# Mutating a nanobody against a carrier domain-containing protein

The target is a carrier domain-containing protein from Actinomycetes.

Target sequence: MVPSAFVVLDELPLTANGKLDRRALPAPAAGTAGTEYMAPETDTERVLVAIWSEVLGAERVGTTDGYFELGGDSVQSLLISSQATALFDVAVSPREVMTARTVAGLAELVENKILSEVELAEFDDRSNDDRSRRPR

Starting nanobody, numbered sequentially rather than by an antibody scheme: QVQLQESGGGLVQAGGSLRLSCKASGITSGFKLMTWYRQAPGKERELVALILLTGVTNTVDSVKGRFTISRDNVQNTVYLEMNNLKPEDTAVYYCNARKNMRLPDYWGQGTQVTVSS

In silico complex, binder last:
Amino acid sequence: MVPSAFVVLDELPLTANGKLDRRALPAPAAGTAGTEYMAPETDTERVLVAIWSEVLGAERVGTTDGYFELGGDSVQSLLISSQATALFDVAVSPREVMTARTVAGLAELVENKILSEVELAEFDDRSNDDRSRRPR
Amino acid sequence: QVQLQESGGGLVQAGGSLRLSCKASGITSGFKLMTWYRQAPGKERELVALILLTGVTNTVDSVKGRFTISRDNVQNTVYLEMNNLKPEDTAVYYCNARKNMRLPDYWGQGTQVTVSS
């Protein structure tokens, strides 16, 4: 009987004494996600970290942590892309989530999509839009 | 004509607790993102915690475990429960709300929190 306080590991590393294959998994032990935590620096990254943590069940998501190394799959990418599309009001596909591979990559993709729509609106209209309003 | 009104700030001794509220008024419901920021004297504004309409939250490491963000979607109110307050938590706390990340945000006027040692 496994105690409820213990985490069940589906993918155990195999060591050289028994042959450890870091390529198979553990998640990020040898990869980018296992080397250094990178905290979110922008509002876009912060909200995406929140979404990824919730959907992937990860306690802490760094902006350069790999999607698949965090245990992400194609079903979870549907959930992330749906929430991102609603939150950012730009189309984000599951494929784009998986191709971006990191929160930082997805944040850049989302910001570029938003910027492209603003540029199209400004091409159609010469009004100024002040997006940098801040507290006093 | 969305307006955000913060309340609940004040002076408290270190180790104490405060609960901040931010009530959104106007025509809007369903802000997809609400966020608390703070700005200490002489410092840059920093994010403290955020909450999505879905109930998903994120809290920065410096206050994790001490601060809890929550929202009441019926009353269009977001809360920040602050426990075990420290002098370094002294700041003006601002509420921010966005219908979505593409649209402009709205800011409250701020509420002062002062933690004495």
């Amino acid at each position: 009987m496994v105690p409820s306080a213990f985490v069940v590991l589906d993918e155990l590393p195999l060591t050289a004494n028994g042959k450890l294959d870091r390529r198979a998994l553990p998640a990020p032990a040898a990869g980018t996600a296992g080397t250094e935590y990178m905290a979110p620096e922008t509002d876009t990254e912060r909200v995406l970290v929140a979404i990824w943590s919730e959907v992937l069940g990860a306690e802490r998501v760094g902006t350069t942590d790999g999607y698949f190394e965090l245990g992400g799959d194609s079903v979870q990418s549907l959930l992330i892309s749906s929430q991102a599309t609603a939150l950012f009001d730009v189309a984000v596909s599951p494929r784009e989530v998986m191709t971006a591979r990191t929160v930082a990559g997805l944040a850049e993709l989302v910001e570029n999509k938003i910027l492209s729509e603003v540029e199209l609106a400004e091409f159609d209209d010469r009004s100024n839009d002040d997006r940098s309003r801040r507290p006093r | 004509q969305v307006q955000l009104q913060e309340s609940g700030g004040g002076l408290v001794q270190a180790g104490g607790s405060l609960r901040l509220s931010c009530k959104a008024s106007g025509i809007t419901s369903g802000f997809k993102l609400m966020t608390w920021y703070r700005q200490a004297p002489g410092k840059e504004r920093e994010l403290v915690a955020l909450i999505l309409l879905t109930g998903v939250t994120n809290t920065v490491d410096s206050v994790k475990g001490r601060f809890t963000i929550s929202r009441d979607n019926v009353q269009n109110t977001v809360y920040l429960e602050m426990n075990n307050l420290k002098p370094e938590d002294t700041a003006v706390y601002y509420c921010n709300a966005r219908k979505n990340m593409r649209l402009p945000d709205y800011w409250g006027q701020g509420t002062q929190v002062t933690v004495s040692s």

All structures and binding outcomes here are computed predictions, not measurements.

## Asn58Asp

Can Asn58Asp be regarded as beneficial for engaging the target?

Prediction: Yes, it is beneficial, and this variant replaces the starting design as the incumbent.

In the binder's CDR2, Asn58 only grazes target Arg46, Val49 and Ala50. Aspartate settles against Ala50 and brings a negative charge near Arg46, a plausible advantage. Elsewhere, binder Arg102 gains contact with target Phe88, Val90 and Ile114.

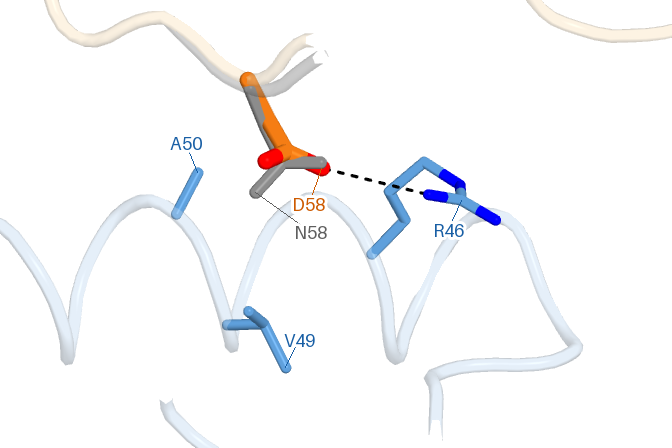
Asn58Asp, with the old side chain in gray, the new one in orange, and target Arg46, Val49 and Ala50 in blue. Dashes in these pictures mark polar contacts in a single prediction; a bond that most other predictions lack is treated as absent in the text.

## Asp58Gly

Weaker or stronger: the binder with Asp58Gly?

Prediction: Much weaker, so Asp58 stays.

Glycine hardly reaches target Ala50, and binder Lys32 leaves target Ala86. Hydrogen bonds appear from binder Tyr37 and Thr54 to target Asp43 and Gln83, respectively, but apparently cannot make up for the aspartate's packing and charge.

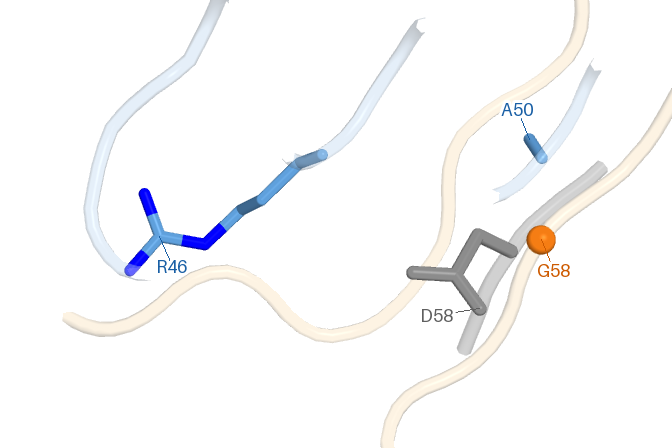
Asp58Gly beside target Arg46 and Ala50.

## Leu50Tyr and Asn100Lys

Does binding get worse or better with Leu50Tyr and Asn100Lys together?

Prediction: Far worse, most likely. Neither mutation is kept.

In the incumbent, Leu50 rests on target Arg46, while Asn100 brushes target Ala86, Leu87 and Asp89. The variant cannot be placed reliably on the target, so its contacts are unknown. Tyrosine may crowd the interface, but either mutation could be responsible.

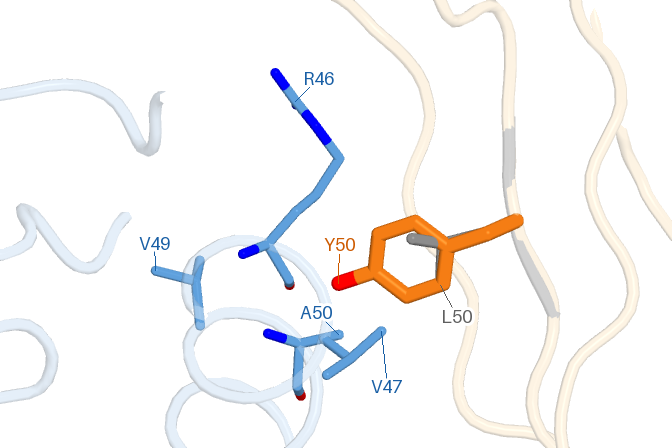
Leu50Tyr, with the variant laid onto the incumbent's pose, beside target Arg46, Val47, Val49 and Ala50.

## Leu33Ile and Leu52Ile

Does the variant with Leu33Ile and Leu52Ile gain or lose affinity compared with the incumbent?

Prediction: It loses a great deal of affinity and is set aside.

Binder residue 33, in CDR1, switches from target Val47 to Leu87. In CDR2, Leu52 fits against target Ile51 and Leu87, whereas Ile52 only skims them. Binder Lys32 also loses target Ala86. Isoleucine branches closer to the backbone and may fit this hydrophobic patch poorly, though this variant does not separate the two mutations.

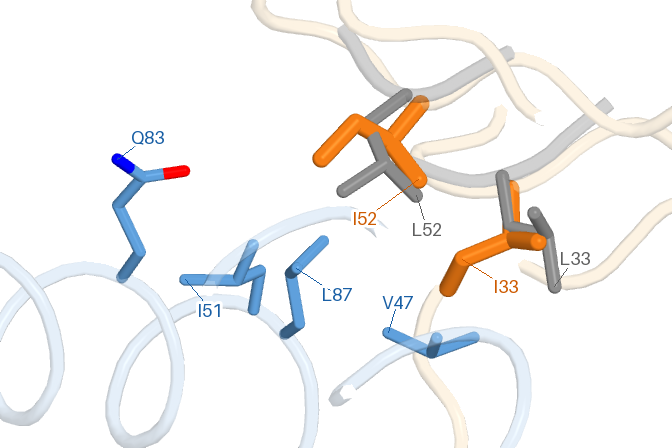
Leu33Ile and Leu52Ile with target Val47, Ile51, Gln83 and Leu87.

## Leu50Gln

Is Leu50Gln beneficial for engaging the target?

Prediction: No, it is detrimental, and leucine remains.

Both side chains lie against target Arg46, although binder Lys32 loses target Leu87. Leucine probably suits the hydrocarbon stretch of that arginine better than glutamine, whose polar amide is costly to bury without a partner.

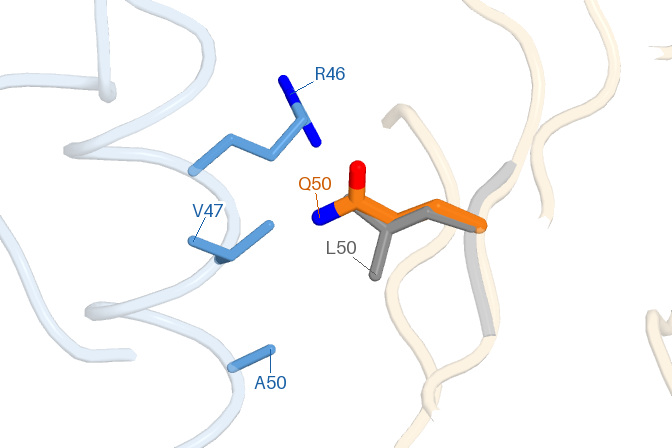
Leu50Gln with target Arg46, Val47 and Ala50.

## Asp58Tyr

Is the binder weaker or stronger with Asp58Tyr?

Prediction: Much weaker. The incumbent stands.

Tyrosine trades contact with target Ala50 for Pro40, Arg46 and Val49. The nanobody shifts, and its Arg102 loses target Val90. The ring may be too large for the original pose, and like glycine it removes the negative charge near target Arg46.

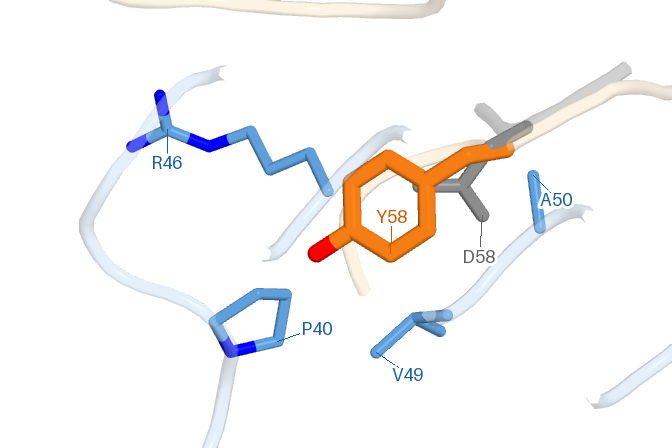
Asp58Tyr among target Pro40, Arg46, Val49 and Ala50.

## Leu52Ala

Does binding get worse or better with Leu52Ala?

Prediction: Much worse, most likely, so Leu52 is retained.

Alanine still touches target Leu87 but falls short of Ile51. Binder Met101 loses both its packing and its backbone hydrogen bond with target Leu87. New contacts, including a salt bridge from binder Lys32 to target Asp89, do not compensate. Together with the isoleucine variant, this suggests that leucine's reach and shape matter here.

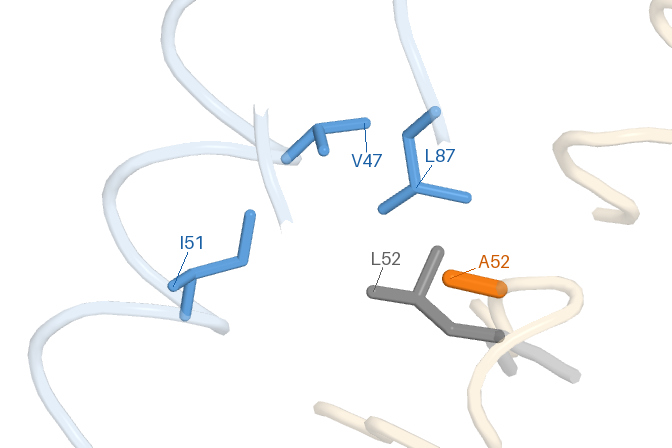
Leu52Ala facing target Val47, Ile51 and Leu87.

## Leu33Ile and Val56Gly

Does combining Leu33Ile with Val56Gly gain or lose affinity?

Prediction: It gains affinity, and both mutations pass into the new incumbent.

Ile33 again moves from target Val47 to Leu87, while Gly56 largely gives up valine's contacts with target Ala50 and Glu54. Nearby, binder Leu52 gains target Ala50, and binder Thr54 touches and hydrogen-bonds to target Gln83, although binder Arg102 loses target Val90.

Removing the valine may let CDR2 sit closer, but neither mutation can be credited alone. Since Ile33 is tolerated here, Leu52Ile becomes the likelier cause of the earlier pair's loss.

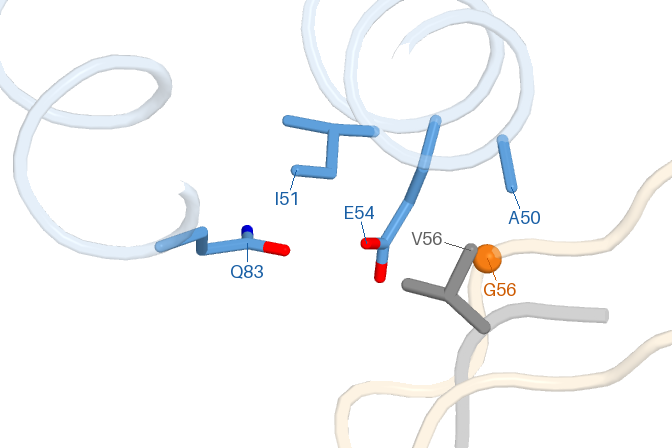
Val56Gly with target Ala50, Ile51, Glu54 and Gln83.

## Leu53Ser

Can Leu53Ser be considered beneficial for binding?

Prediction: No, it is inconsequential and is not adopted.

Neither residue makes lasting contact with the target from this CDR2 position, which probably explains why a small polar side chain can replace a hydrophobic one.

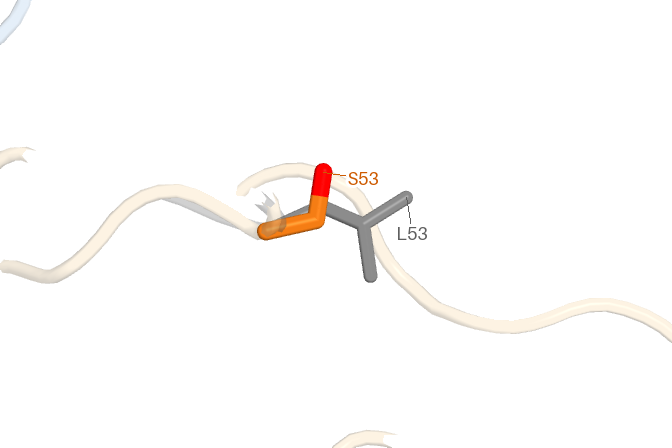
Leu53Ser, with no target residue close enough to be drawn.

## Thr57Ser

Weaker or stronger: the nanobody carrying Thr57Ser?

Prediction: Neither, so threonine stays.

Both side chains merely brush target Ala50. The methyl group that distinguishes them seems to contribute little at this edge of CDR2.

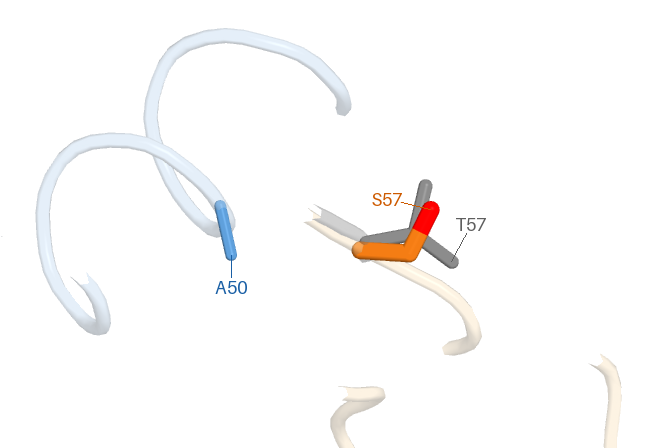
Thr57Ser near target Ala50.

## Thr28Ile and Lys32Leu

Is binding worse or better with Thr28Ile and Lys32Leu?

Prediction: Most likely neither, and the incumbent is unchanged.

In CDR1, residue 28 has no stable target contact in either form. Leu32 lies against target Ala86 and Leu87 just as lysine does, suggesting that lysine contributes through its carbon chain more than its charge.

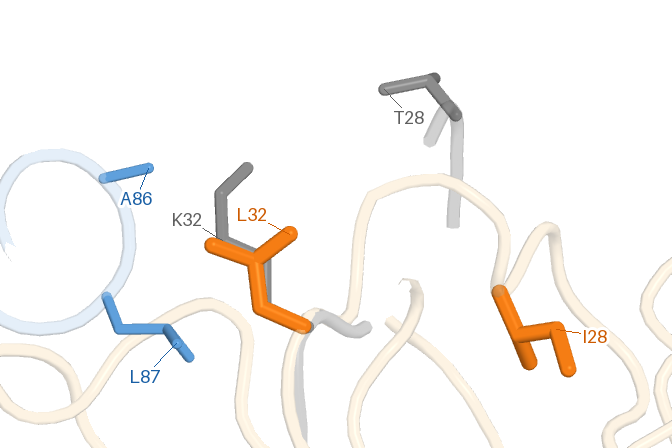
Thr28Ile and Lys32Leu with target Ala86 and Leu87.

## Leu103Ala

Does the Leu103Ala variant gain or lose affinity?

Prediction: Neither; affinity is essentially conserved, and the mutation is left out.

Although it belongs to CDR3, residue 103 has no persistent contact with the target before or after, so shortening it presumably takes little from the interface.

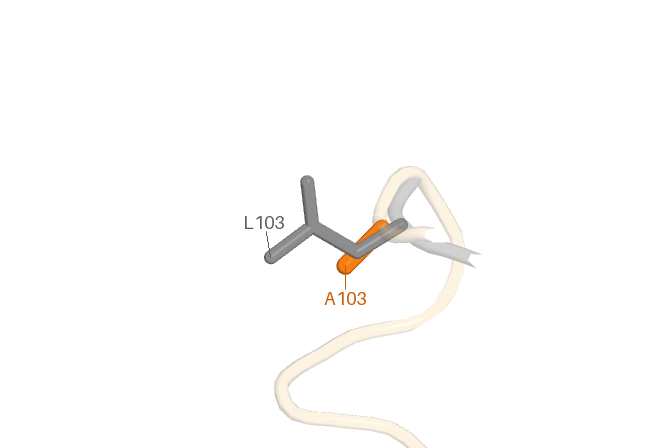
Leu103Ala, with no target residue near enough to show.

## Thr54Gln and Gly56Lys

Can Thr54Gln with Gly56Lys be regarded as beneficial?

Prediction: No, the pair is strongly detrimental and is dropped.

Gln54 loses threonine's hydrogen bond to target Gln83 and scarcely touches that residue. Lys56 stretches across target Ala50, Ser53 and Glu54, but binder Leu52 and Asp58 lose target Ile51 and Val49, respectively. Binder Lys64 also loses its hydrogen bond to the backbone of target Glu59. A long side chain at 56 may prop CDR2 away from the helix, though the mutation at 54 could also contribute.

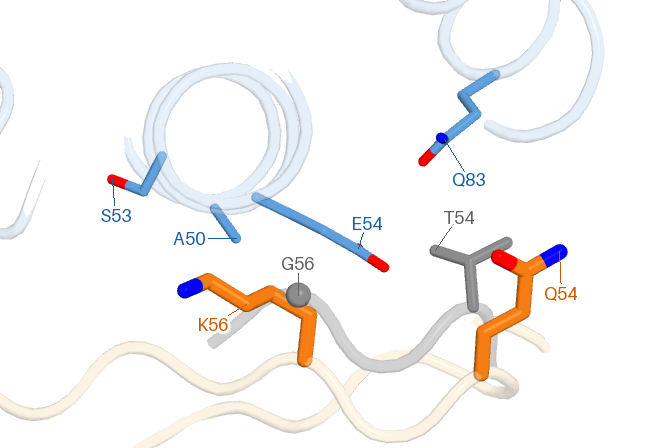
Thr54Gln and Gly56Lys with target Ala50, Ser53, Glu54 and Gln83.

## Arg102His

Weaker or stronger: the binder with Arg102His?

Prediction: Far weaker, so arginine is kept.

From CDR3, Arg102 lies along target Phe88, Asp89 and Ile114, hydrogen-bonds to the Asp89 backbone and forms a salt bridge with Glu117. Histidine still touches Asp89 and Ile114 and bonds to the Phe88 backbone instead, but the salt bridge disappears. It is probably too short and too seldom charged to substitute. Binder Met101 also loses its packing against target Leu87.

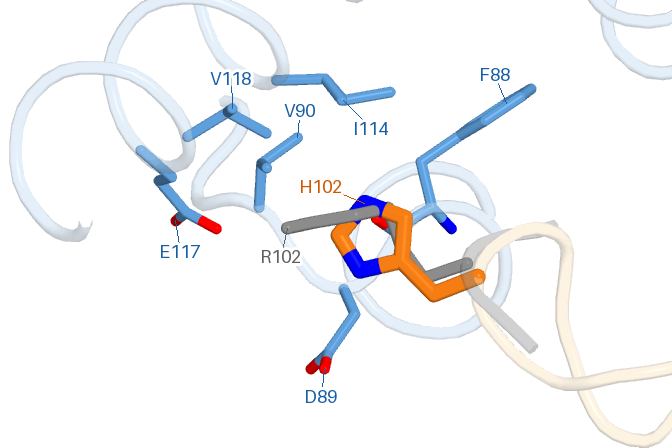
Arg102His with target Phe88, Asp89, Val90, Ile114, Glu117 and Val118.

## Thr54Phe

Does binding get worse or better with Thr54Phe?

Prediction: Most likely neither. Thr54 remains.

Phenylalanine gives up the hydrogen bond to target Gln83 but spreads over Gln83, Ala86 and Leu87, while binder Leu52 picks up target Val47. The broader packing plausibly offsets the lost bond, a trade that glutamine at this position does not offer.

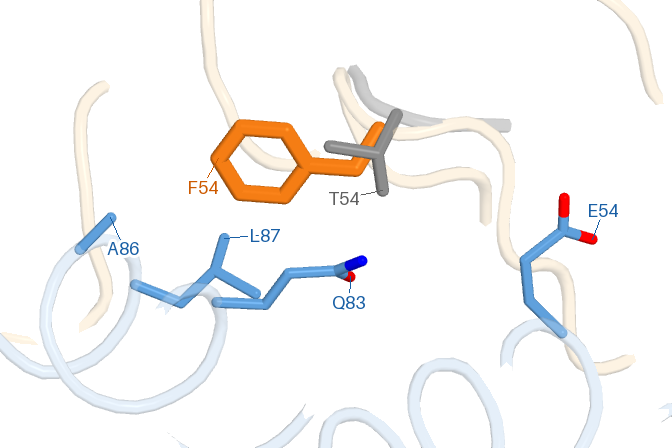
Thr54Phe with target Glu54, Gln83, Ala86 and Leu87.

## Arg102Tyr

Compared with the incumbent, does the Arg102Tyr variant gain or lose affinity?

Prediction: It loses affinity by a wide margin and is discarded.

Tyrosine covers target Phe88, Asp89, Val90 and Ile114, yet makes neither the backbone hydrogen bond to Asp89 nor the salt bridge to Glu117. Binder Met101 again loses packing against target Leu87. As with histidine, a ring seems unable to replace arginine's long reach and positive charge.

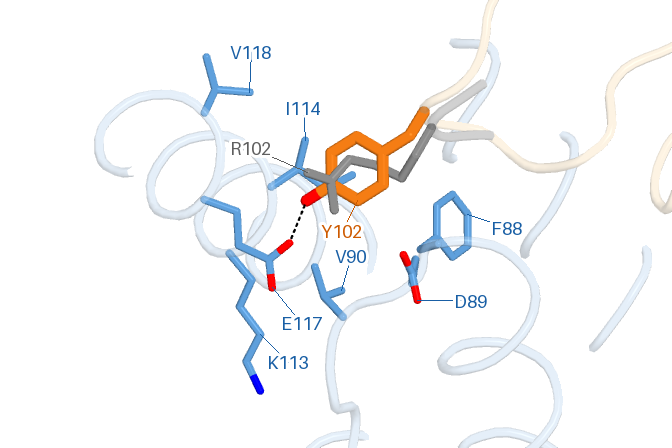
Arg102Tyr among target residues including Phe88, Asp89, Val90, Ile114 and Glu117.

## Lys32Asp

Is Lys32Asp beneficial for engaging the target?

Prediction: No, it is inconsequential, and lysine stays.

Aspartate keeps contact with target Leu87 but not Ala86. Binder Lys64 loses its hydrogen bond to target Glu59, and binder Met101 and Arg102 lose packing against target Leu87 and Phe88, respectively. The contacts do not explain why these losses cost so little, but the positive charge at 32 again looks dispensable.

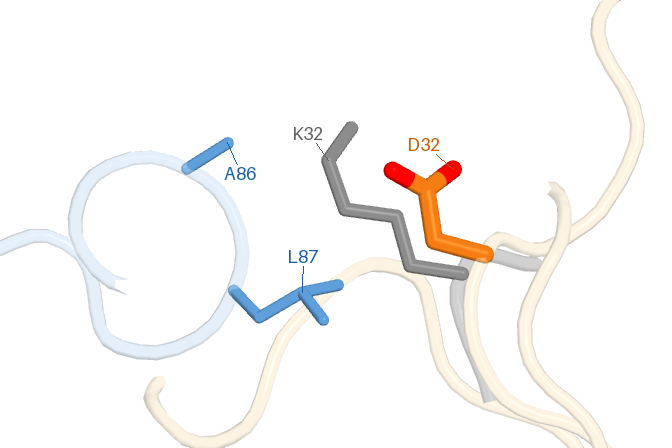
Lys32Asp beside target Ala86 and Leu87.

## Met101Tyr

Is the binder weaker or stronger with Met101Tyr?

Prediction: Much weaker, and methionine is retained.

In CDR3, Met101 nestles among target Asp43, Val47, Leu87 and Phe88. Tyrosine preserves the backbone hydrogen bond to Leu87 but packs only against Val47 and Phe88. Binder Asp58, Lys64 and Arg102 also lose contacts. A flexible methionine probably fits between these target helices in a way that a rigid ring cannot.

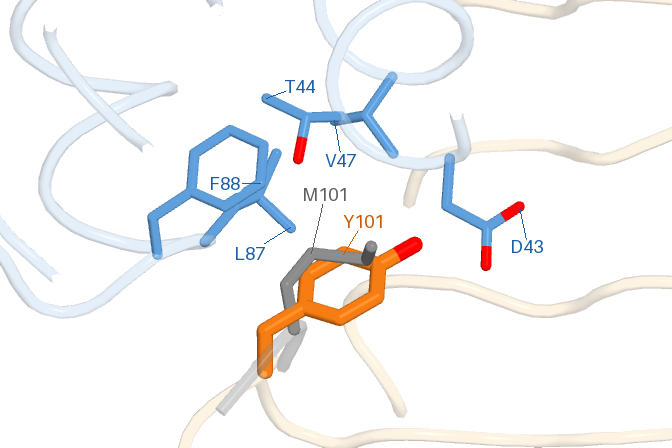
Met101Tyr with target Asp43, Thr44, Val47, Leu87 and Phe88.

## The design with Leu33Ile, Val56Gly and Asn58Asp

The best design overall carries these three mutations. It is predicted to bind far better than the starting nanobody, and its interface is modelled with confidence.

Final sequence: QVQLQESGGGLVQAGGSLRLSCKASGITSGFKIMTWYRQAPGKERELVALILLTGGTDTVDSVKGRFTISRDNVQNTVYLEMNNLKPEDTAVYYCNARKNMRLPDYWGQGTQVTVSS

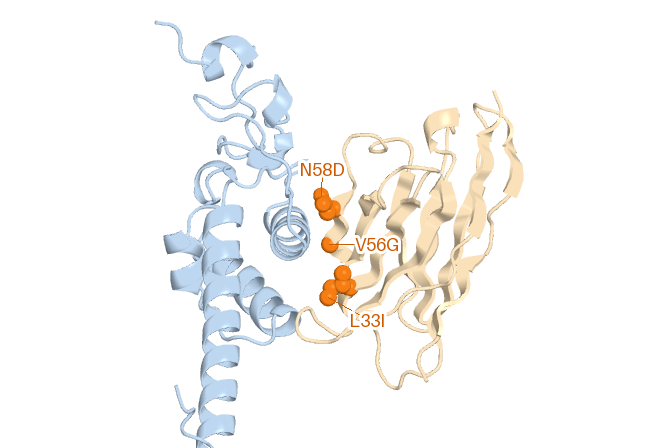
The final complex, with the target in pale blue, the binder in pale orange and the side chains that differ from the start as orange spheres.

## What this target wants from a binder

The predictions favor a closely fitted hydrophobic center with a complementary charge on either side. In the center, binder Leu52 covers target Ala50, Ile51 and Leu87, while binder Met101 fits against target Val47, Leu87 and Phe88. On one side, binder Asp58 forms a salt bridge with target Arg46 in the final model, and binder Leu47 and Leu50 rest on the same arginine. On the other, binder Arg102 reaches target Glu117 and the Asp89 backbone.

Among the binder's supporting positions, Ile33 and Gly56 are favored as a pair, and position 54 accepts either a hydrogen-bonding threonine or a well-packed phenylalanine. Positions 28, 32, 53, 57 and 103 tolerate the mutations tried, without predicted gain.

The predictions argue against rings at 58, 101 or 102, glycine at 58, a shortened or rebranched Leu52, and polar glutamine at 50. They also disfavor Tyr50 paired with Lys100, and Gln54 paired with Lys56. At the key positions, matching shape and charge appears to matter more than touching more of the target.